# Substitutions in a minibinder against a transposase

A phenylalanine, the first of an adjacent pair near the end of a helix, is the most distinctive residue of this site on the target, a transposase. The rest of that helix mixes small and branched nonpolar side chains with arginines and glutamates. The binder is a 63-residue minibinder with two helices. Nothing here rests on measurement: every structure and every effect on binding is predicted.

Target sequence: MKYTDELKARAVELVIHAQADPETANGAITRVAKELGLSKVTLRVWVRKHKESGKSTPTESVDLEAENRRLRAELAEAKRANEILKRASAFFAAEPGRPSK

Starting binder: GPKSPYQLRRIAIIQSFLSDAQDALARARRKYRERGGKNRVLKAVIEADERLIARLKRRLAAQ

Predicted starting complex, target first:
């Protein structure tokens, strides 16, 4: 049976997404194979090959890495603000005679 | 009357927190501009830094 590259990529994507959620992970390969009319064996091989390559599609891989960097930078800025607030708050709370401010 | 050594130490510590918060605000504003001035997380960080700075300035004035 012959499969297009588009069908293969879509099938793998569906399995990967289902496996990432504990509520849908069980039986993900079987369910996707049934919905798409694929052999479970074929789909399992495609998913394993994709995971072993360490590559998503070039477009998706680049987008995910860029998004990860953006999220990490945002988190770093939020952590800076929070750390300063925590240290200042602890200082004011520990004052002798317990001034409220 | 002149401030006590205790009061001077408190002022210095509050000034240090204020300096740190002002530096954090400047960094967040720079990144916000680099991202086109639309990123809602960085906007929230800017607003949080601004509120902290205002609070620290009030504490400093109360010394």
């Amino acid at each position: 049976m012959k499969y297009t590259d588009e069908l293969k990529a879509r099938a793998v994507e569906l399995v990967i997404h289902a496996q990432a959620d504990p509520e849908t992970a069980n039986g993900a390969i079987t369910r996707v194979a049934k919905e798409l009319g694929l052999s479970k064996v074929t789909l399992r091989v495609w998913v394993r090959k994709h995971k072993e390559s360490g590559k998503s599609t070039p477009t998706e891989s680049v987008d995910l890495e860029a998004e990860n960097r953006r999220l990490r930078a945002e988190l770093a800025e939020a952590k800076r603000a929070n750390e300063i607030l925590k240290r200042a708050s602890a200082f004011f709370a520990a004052e002798p005679g317990r001034p409220s401010k | 009357g002149p401030k006590s050594p205790y009061q001077l130490r408190r002022i210095a510590i509050i000034q240090s927190f204020l300096s740190d918060a002002q530096d954090a605000l400047a960094r967040a504003r720079r990144k916000y501009r680099e991202r086109g001035g639309k990123n809602r997380v960085l906007k929230a960080v800017i607003e949080a830094d601004e509120r902290l700075i205002a609070r620290l300035k009030r504490r400093l004035a109360a010394q």

Each step alters the reference, meaning the best design so far, and is compared with it. The starting binder, which cannot be placed on the target with confidence, is the first reference.

Step 1. With the reference as the baseline, changing arginine 27 to glutamate lowers predicted affinity. This reverses a charge on the binder's first helix, but neither design has a reliable placement, so contacts cannot explain the loss. Arg27 stays.

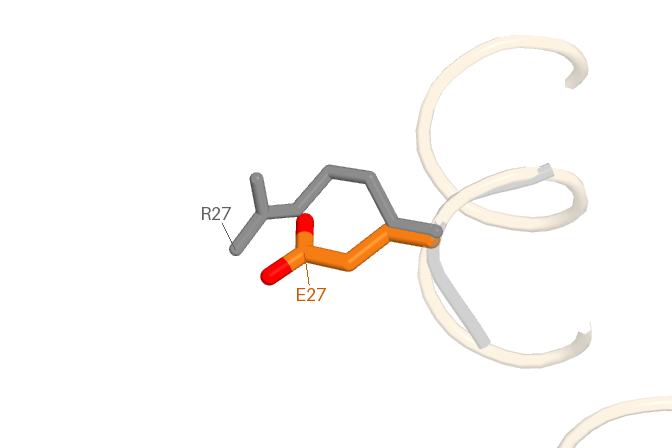
Arginine 27 to glutamate, with the old binder laid onto the new pose; old side chains are gray, new ones orange and target residues blue, though none is near enough to draw here. In every panel, a dashed line is a polar contact in that particular model; the description keeps to bonds found in a majority of the models.

Step 2. What the pairing of arginine 27 to valine and arginine 59 to tryptophan does, basically, is reduce predicted binding. One substitution lies on each binder helix. The pose remains uncertain and their effects cannot be separated, and neither is kept.

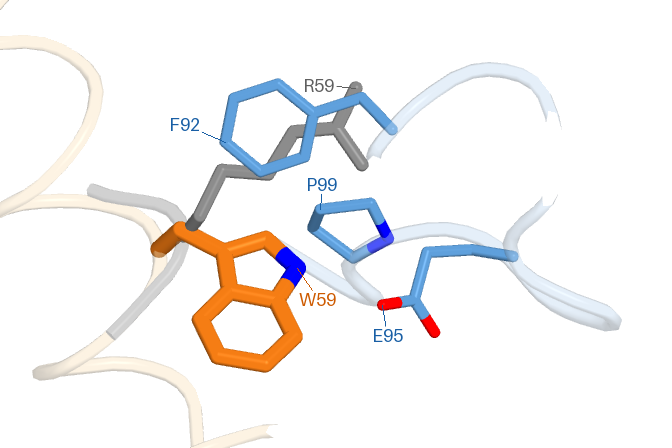
Arginine 59 to tryptophan near target Phe92, Glu95 and Pro99, with the old binder laid onto the new pose.

Step 3. According to the prediction, changing asparagine 39 to serine makes the binder better at holding the target. The complex now has a credible pose, in which Ser39, in the loop between the binder's helices, hydrogen-bonds to target Glu74. A short hydroxyl side chain suits a carboxylate and may help anchor the loop. Ser39 is carried forward.

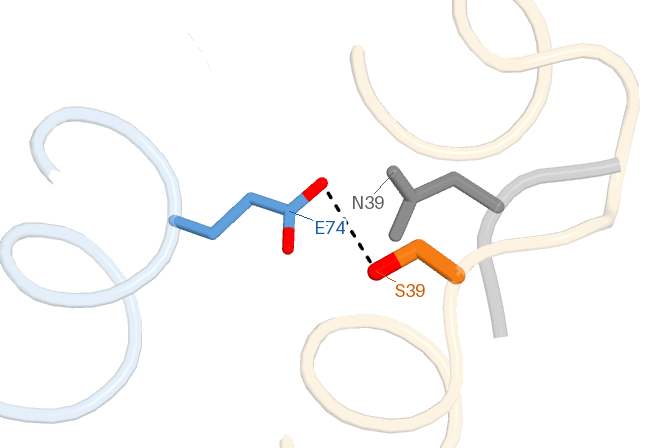
Asparagine 39 to serine beside target Glu74.

Step 4. Set the arginine 35 to methionine variant against the reference, and the variant is predicted to bind tighter. Arg35, late in the binder's first helix, forms salt bridges with target Glu67 and Glu74 but also lies against the positive target Arg70. Met35 rests on Arg70 and Glu74 without a charge, so relief of repulsion plausibly outweighs the lost bridges. Met35 joins the reference.

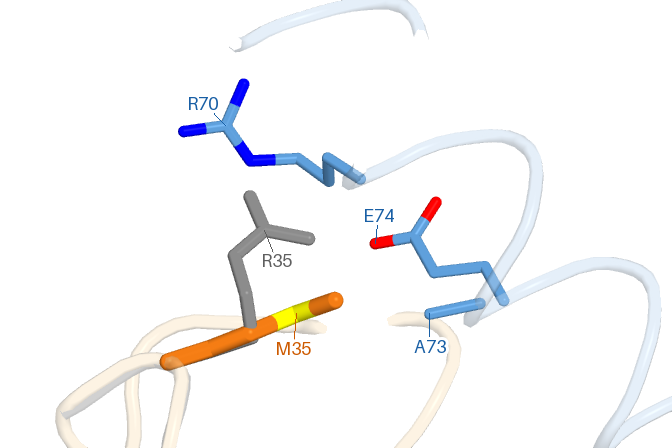
Arginine 35 to methionine near target Arg70, Ala73 and Glu74, with the old binder laid onto the new pose.

Step 5. With methionine 35 changed to glycine, the modelled complex appears about as stable as the reference. Gly35 gives up the packing against target Arg70 and Glu74, while binder Arg27 gains contact with target Glu77. This suggests that the previous gain owes more to removing arginine than to adding methionine. Met35 stays.

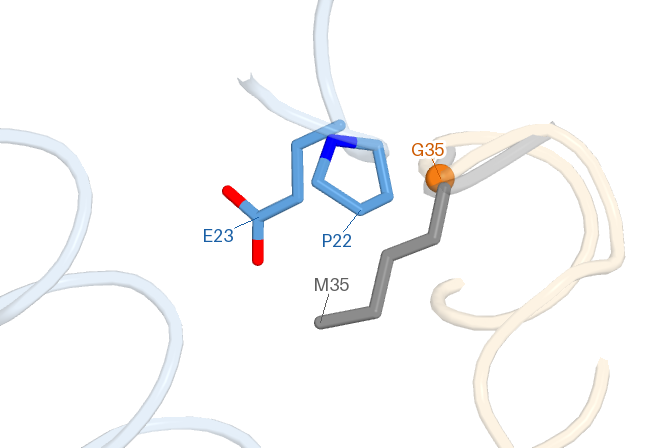
Methionine 35 to glycine with target Pro22 and Glu23, the old binder laid onto the new pose.

Step 6. Relative to the reference, changing methionine 35 to tyrosine and valine 45 to arginine lowers computed affinity. Tyr35 still meets target Arg70 but trades Glu74 for Ala73. On the binder's second helix, Arg45 keeps the valine's contact with target Glu77 but trades Ala78 for Ala81, and binder Ala24 loses target Arg80. A long, charged side chain may fit poorly against these alanines, though either substitution could be responsible. Both are dropped.

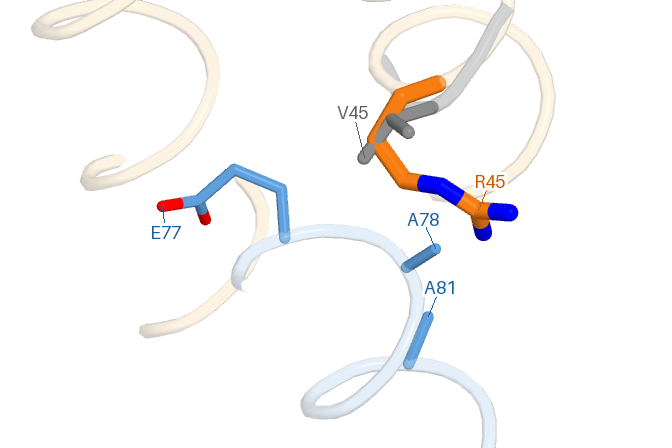
Valine 45 to arginine near target Glu77, Ala78 and Ala81, with the old binder laid onto the new pose.

Step 7. What isoleucine 13 to alanine and leucine 56 to arginine do together is sharply reduce predicted binding. In the reference, Ile13 on the first helix lies against target Phe91, and Leu56 on the second against target Phe92. The variant has no dependable pose. Shrinking one nonpolar partner and charging the other probably undoes the grip on the aromatic pair, although their shares are unknown. The reference stands.

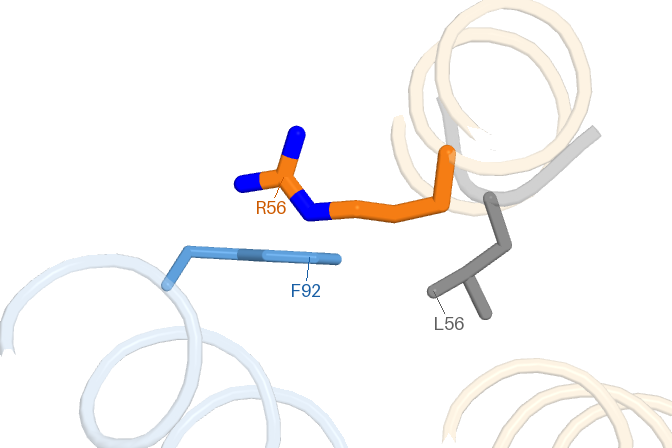
Leucine 56 to arginine beside target Phe92, with the variant laid onto the earlier design's pose.

Step 8. By the prediction, arginine 59 to tryptophan alone makes the binder no better or worse at holding the target. Near the end of the binder's second helix, both side chains touch target Phe92. Tryptophan adds packing and a hydrogen bond with target Glu95, and binder Ile14 gains target Phe91. Extra contacts need not bring a net benefit, and Arg59 stays.

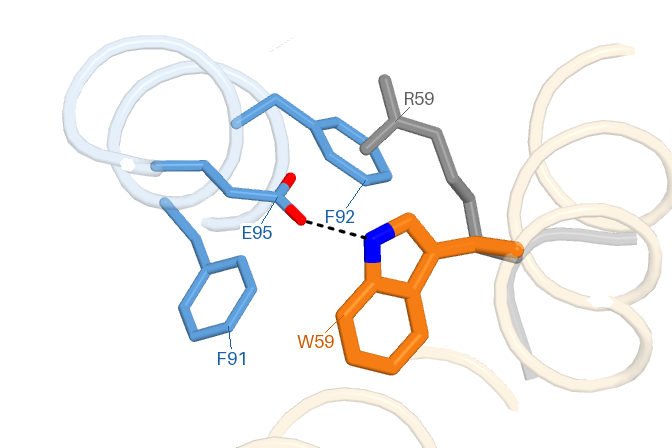
Arginine 59 to tryptophan near target Phe91, Phe92 and Glu95.

Step 9. Take the isoleucine 14 to asparagine variant versus the reference: the variant is expected to bind more weakly. Ile14, on the binder's first helix, sits against target Phe92, whereas Asn14 only grazes target Phe91, Phe92 and Glu95. A polar amide is probably a poor neighbor for the aromatic rings. The substitution is dropped.

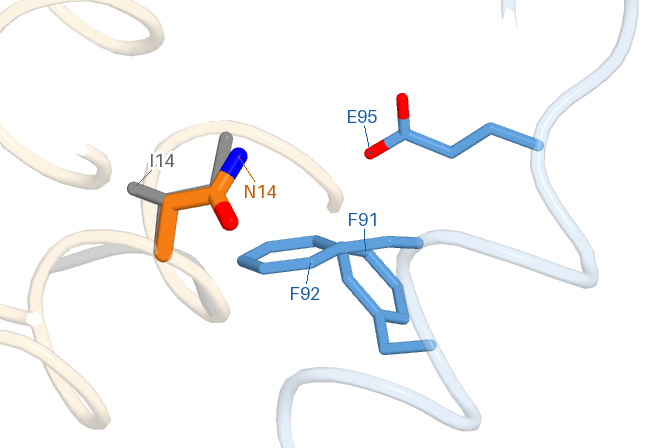
Isoleucine 14 to asparagine near target Phe91, Phe92 and Glu95, with the old binder laid onto the new pose.

Step 10. Carrying arginine 27 to proline and arginine 40 to lysine, the modelled complex appears far less stable than the reference. Binder Arg27 lies against target Arg80, while Arg40, on the second helix, has no lasting target contact. The variant cannot be placed reliably. Proline lacks the backbone hydrogen that a helix needs and is the likelier cause, though it is not tested alone. Neither is kept.

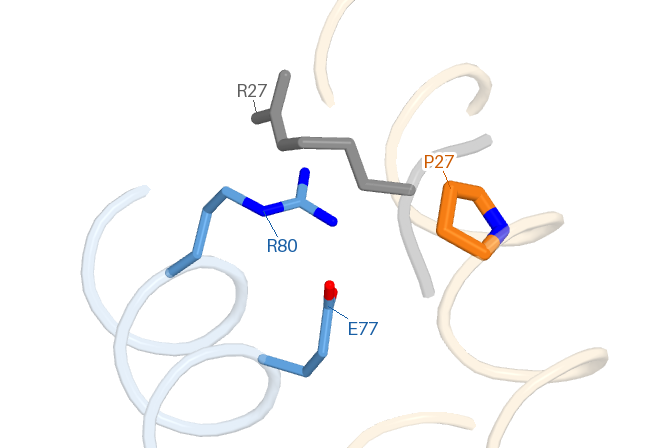
Arginine 27 to proline near target Glu77 and Arg80.

Step 11. With the reference as the baseline, changing aspartate 49 to leucine raises predicted affinity. Asp49, on the binder's second helix, hardly reaches target Ala81, but Leu49 settles against it. Leucine presumably covers this nonpolar spot without the cost of burying a charge. Elsewhere, binder Ile14 shifts from target Phe92 to Phe91, and binder Leu52 loses target Ile84. Leu49 is carried forward.

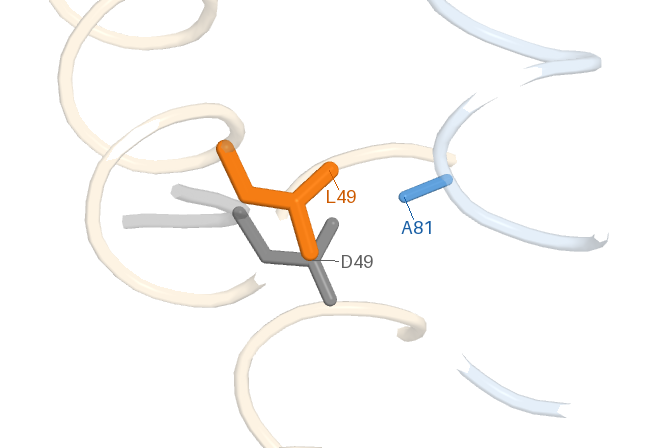
Aspartate 49 to leucine beside target Ala81.

Step 12. What arginine 27 to alanine does, basically, is leave predicted binding as it was. Binder Arg27 now bridges to target Glu77 while lying against the like-charged target Arg80, and Ala27 scarcely reaches either. Attraction and repulsion may roughly cancel, so removing both changes little. Arg27 stays.

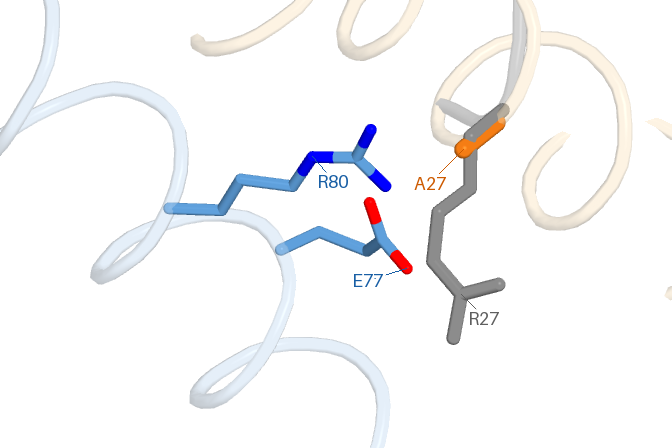
Arginine 27 to alanine near target Glu77 and Arg80.

Step 13. According to the prediction, changing aspartate 20 to tyrosine makes the binder far worse at holding the target. Asp20, midway along the binder's first helix, touches target Ile84 and forms a salt bridge with target Arg87. Tyrosine keeps only the Ile84 contact. The lost charge pair, the ring's bulk or both may account for the drop. Asp20 is retained.

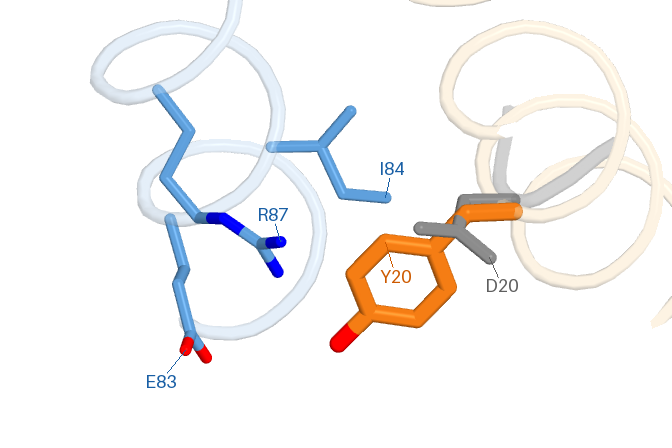
Aspartate 20 to tyrosine near target Glu83, Ile84 and Arg87.

Step 14. Compare the variant carrying isoleucine 14 to alanine and arginine 27 to threonine with the reference: the variant is predicted to bind tighter. Ala14 still touches target Phe91, while Thr27 only brushes target Glu77 and Arg80, shedding both salt bridge and repulsion. Binder Lys31 now bridges to Glu77, binder Arg10 hydrogen-bonds to the backbone of Phe91, and binder Leu52 meets target Ala88, although binder Asp20 loses its bridge to target Arg87. The gain may come from this wider adjustment, and neither substitution can be credited alone. Both are kept.

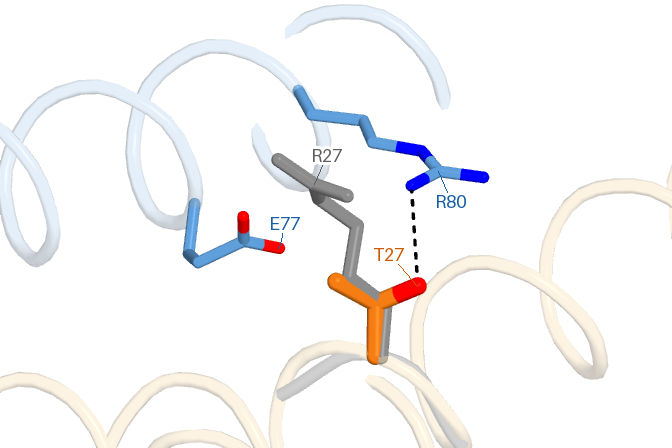
Arginine 27 to threonine near target Glu77 and Arg80.

Step 15. With threonine 27 changed to glutamate, the computed complex appears about as stable as the reference. The longer side chain reaches target Glu77, which threonine only skims, but brings two negative charges together. Packing may offset repulsion here, and Thr27 stays.

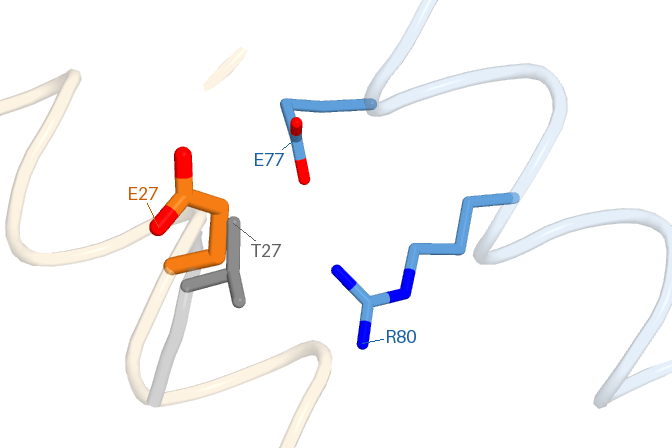
Threonine 27 to glutamate near target Glu77 and Arg80.

Step 16. Against the reference, changing lysine 31 to arginine keeps predicted affinity near baseline. From the binder's first helix, either side chain packs against target Glu77 and forms a salt bridge with it. Arg31 also touches target Ala73, while binder Arg10 loses its packing against target Glu95. Either positive residue seems to serve, and Lys31 stays.

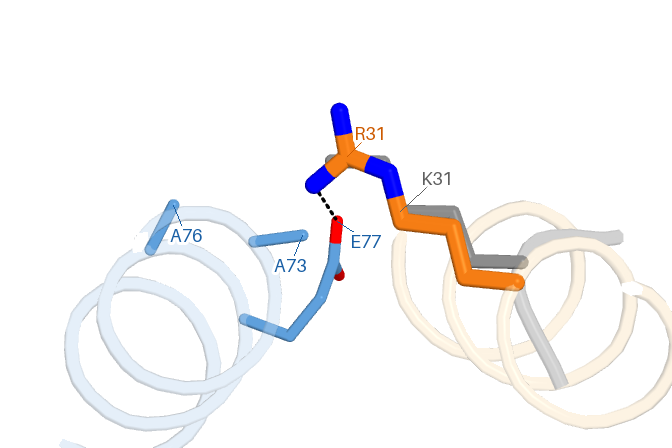
Lysine 31 to arginine near target Ala73, Ala76 and Glu77.

The best design is the variant from step 14, which differs from the start by Ala14, Thr27, Met35, Ser39 and Leu49. It is predicted to bind far better than the start, and its interface is modelled with confidence.

Final binder: GPKSPYQLRRIAIAQSFLSDAQDALATARRKYREMGGKSRVLKAVIEALERLIARLKRRLAAQ

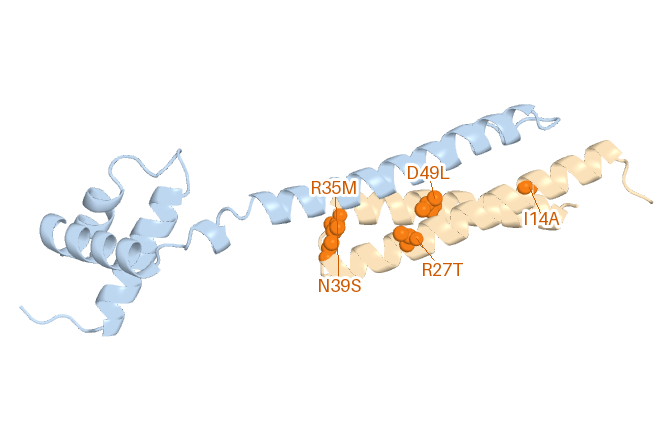
The whole final complex, with the target pale blue, the binder pale orange and the side chains that differ from the start as orange spheres.

Against this target, the predictions favor nonpolar cover for the aromatic pair. Binder Ile13, Ala14 and Phe17 meet target Phe91, while binder Leu56, flanked by Arg55 and Arg59, meets target Phe92. They also favor aliphatic side chains along the middle of the site, where binder Val45, Leu49 and Leu52 cover target Ala78, Ala81, Leu85 and Ala88.

Around that core, the favored design pairs binder Arg10 and Arg59 with target Glu95, a positive residue at binder position 31 with target Glu77, and binder Ser39 with target Glu74. It keeps aspartate at position 20 beside target Ile84, and an uncharged residue at 35 beside target Arg70. Binder position 27 tolerates several kinds of side chain.

In the binder, the predictions disfavor asparagine at 14 or 39, tyrosine at 20, arginine at 35 and aspartate at 49. Alanine at 13, proline at 27 and arginine at 45 or 56 also look risky, though each is seen only alongside another substitution.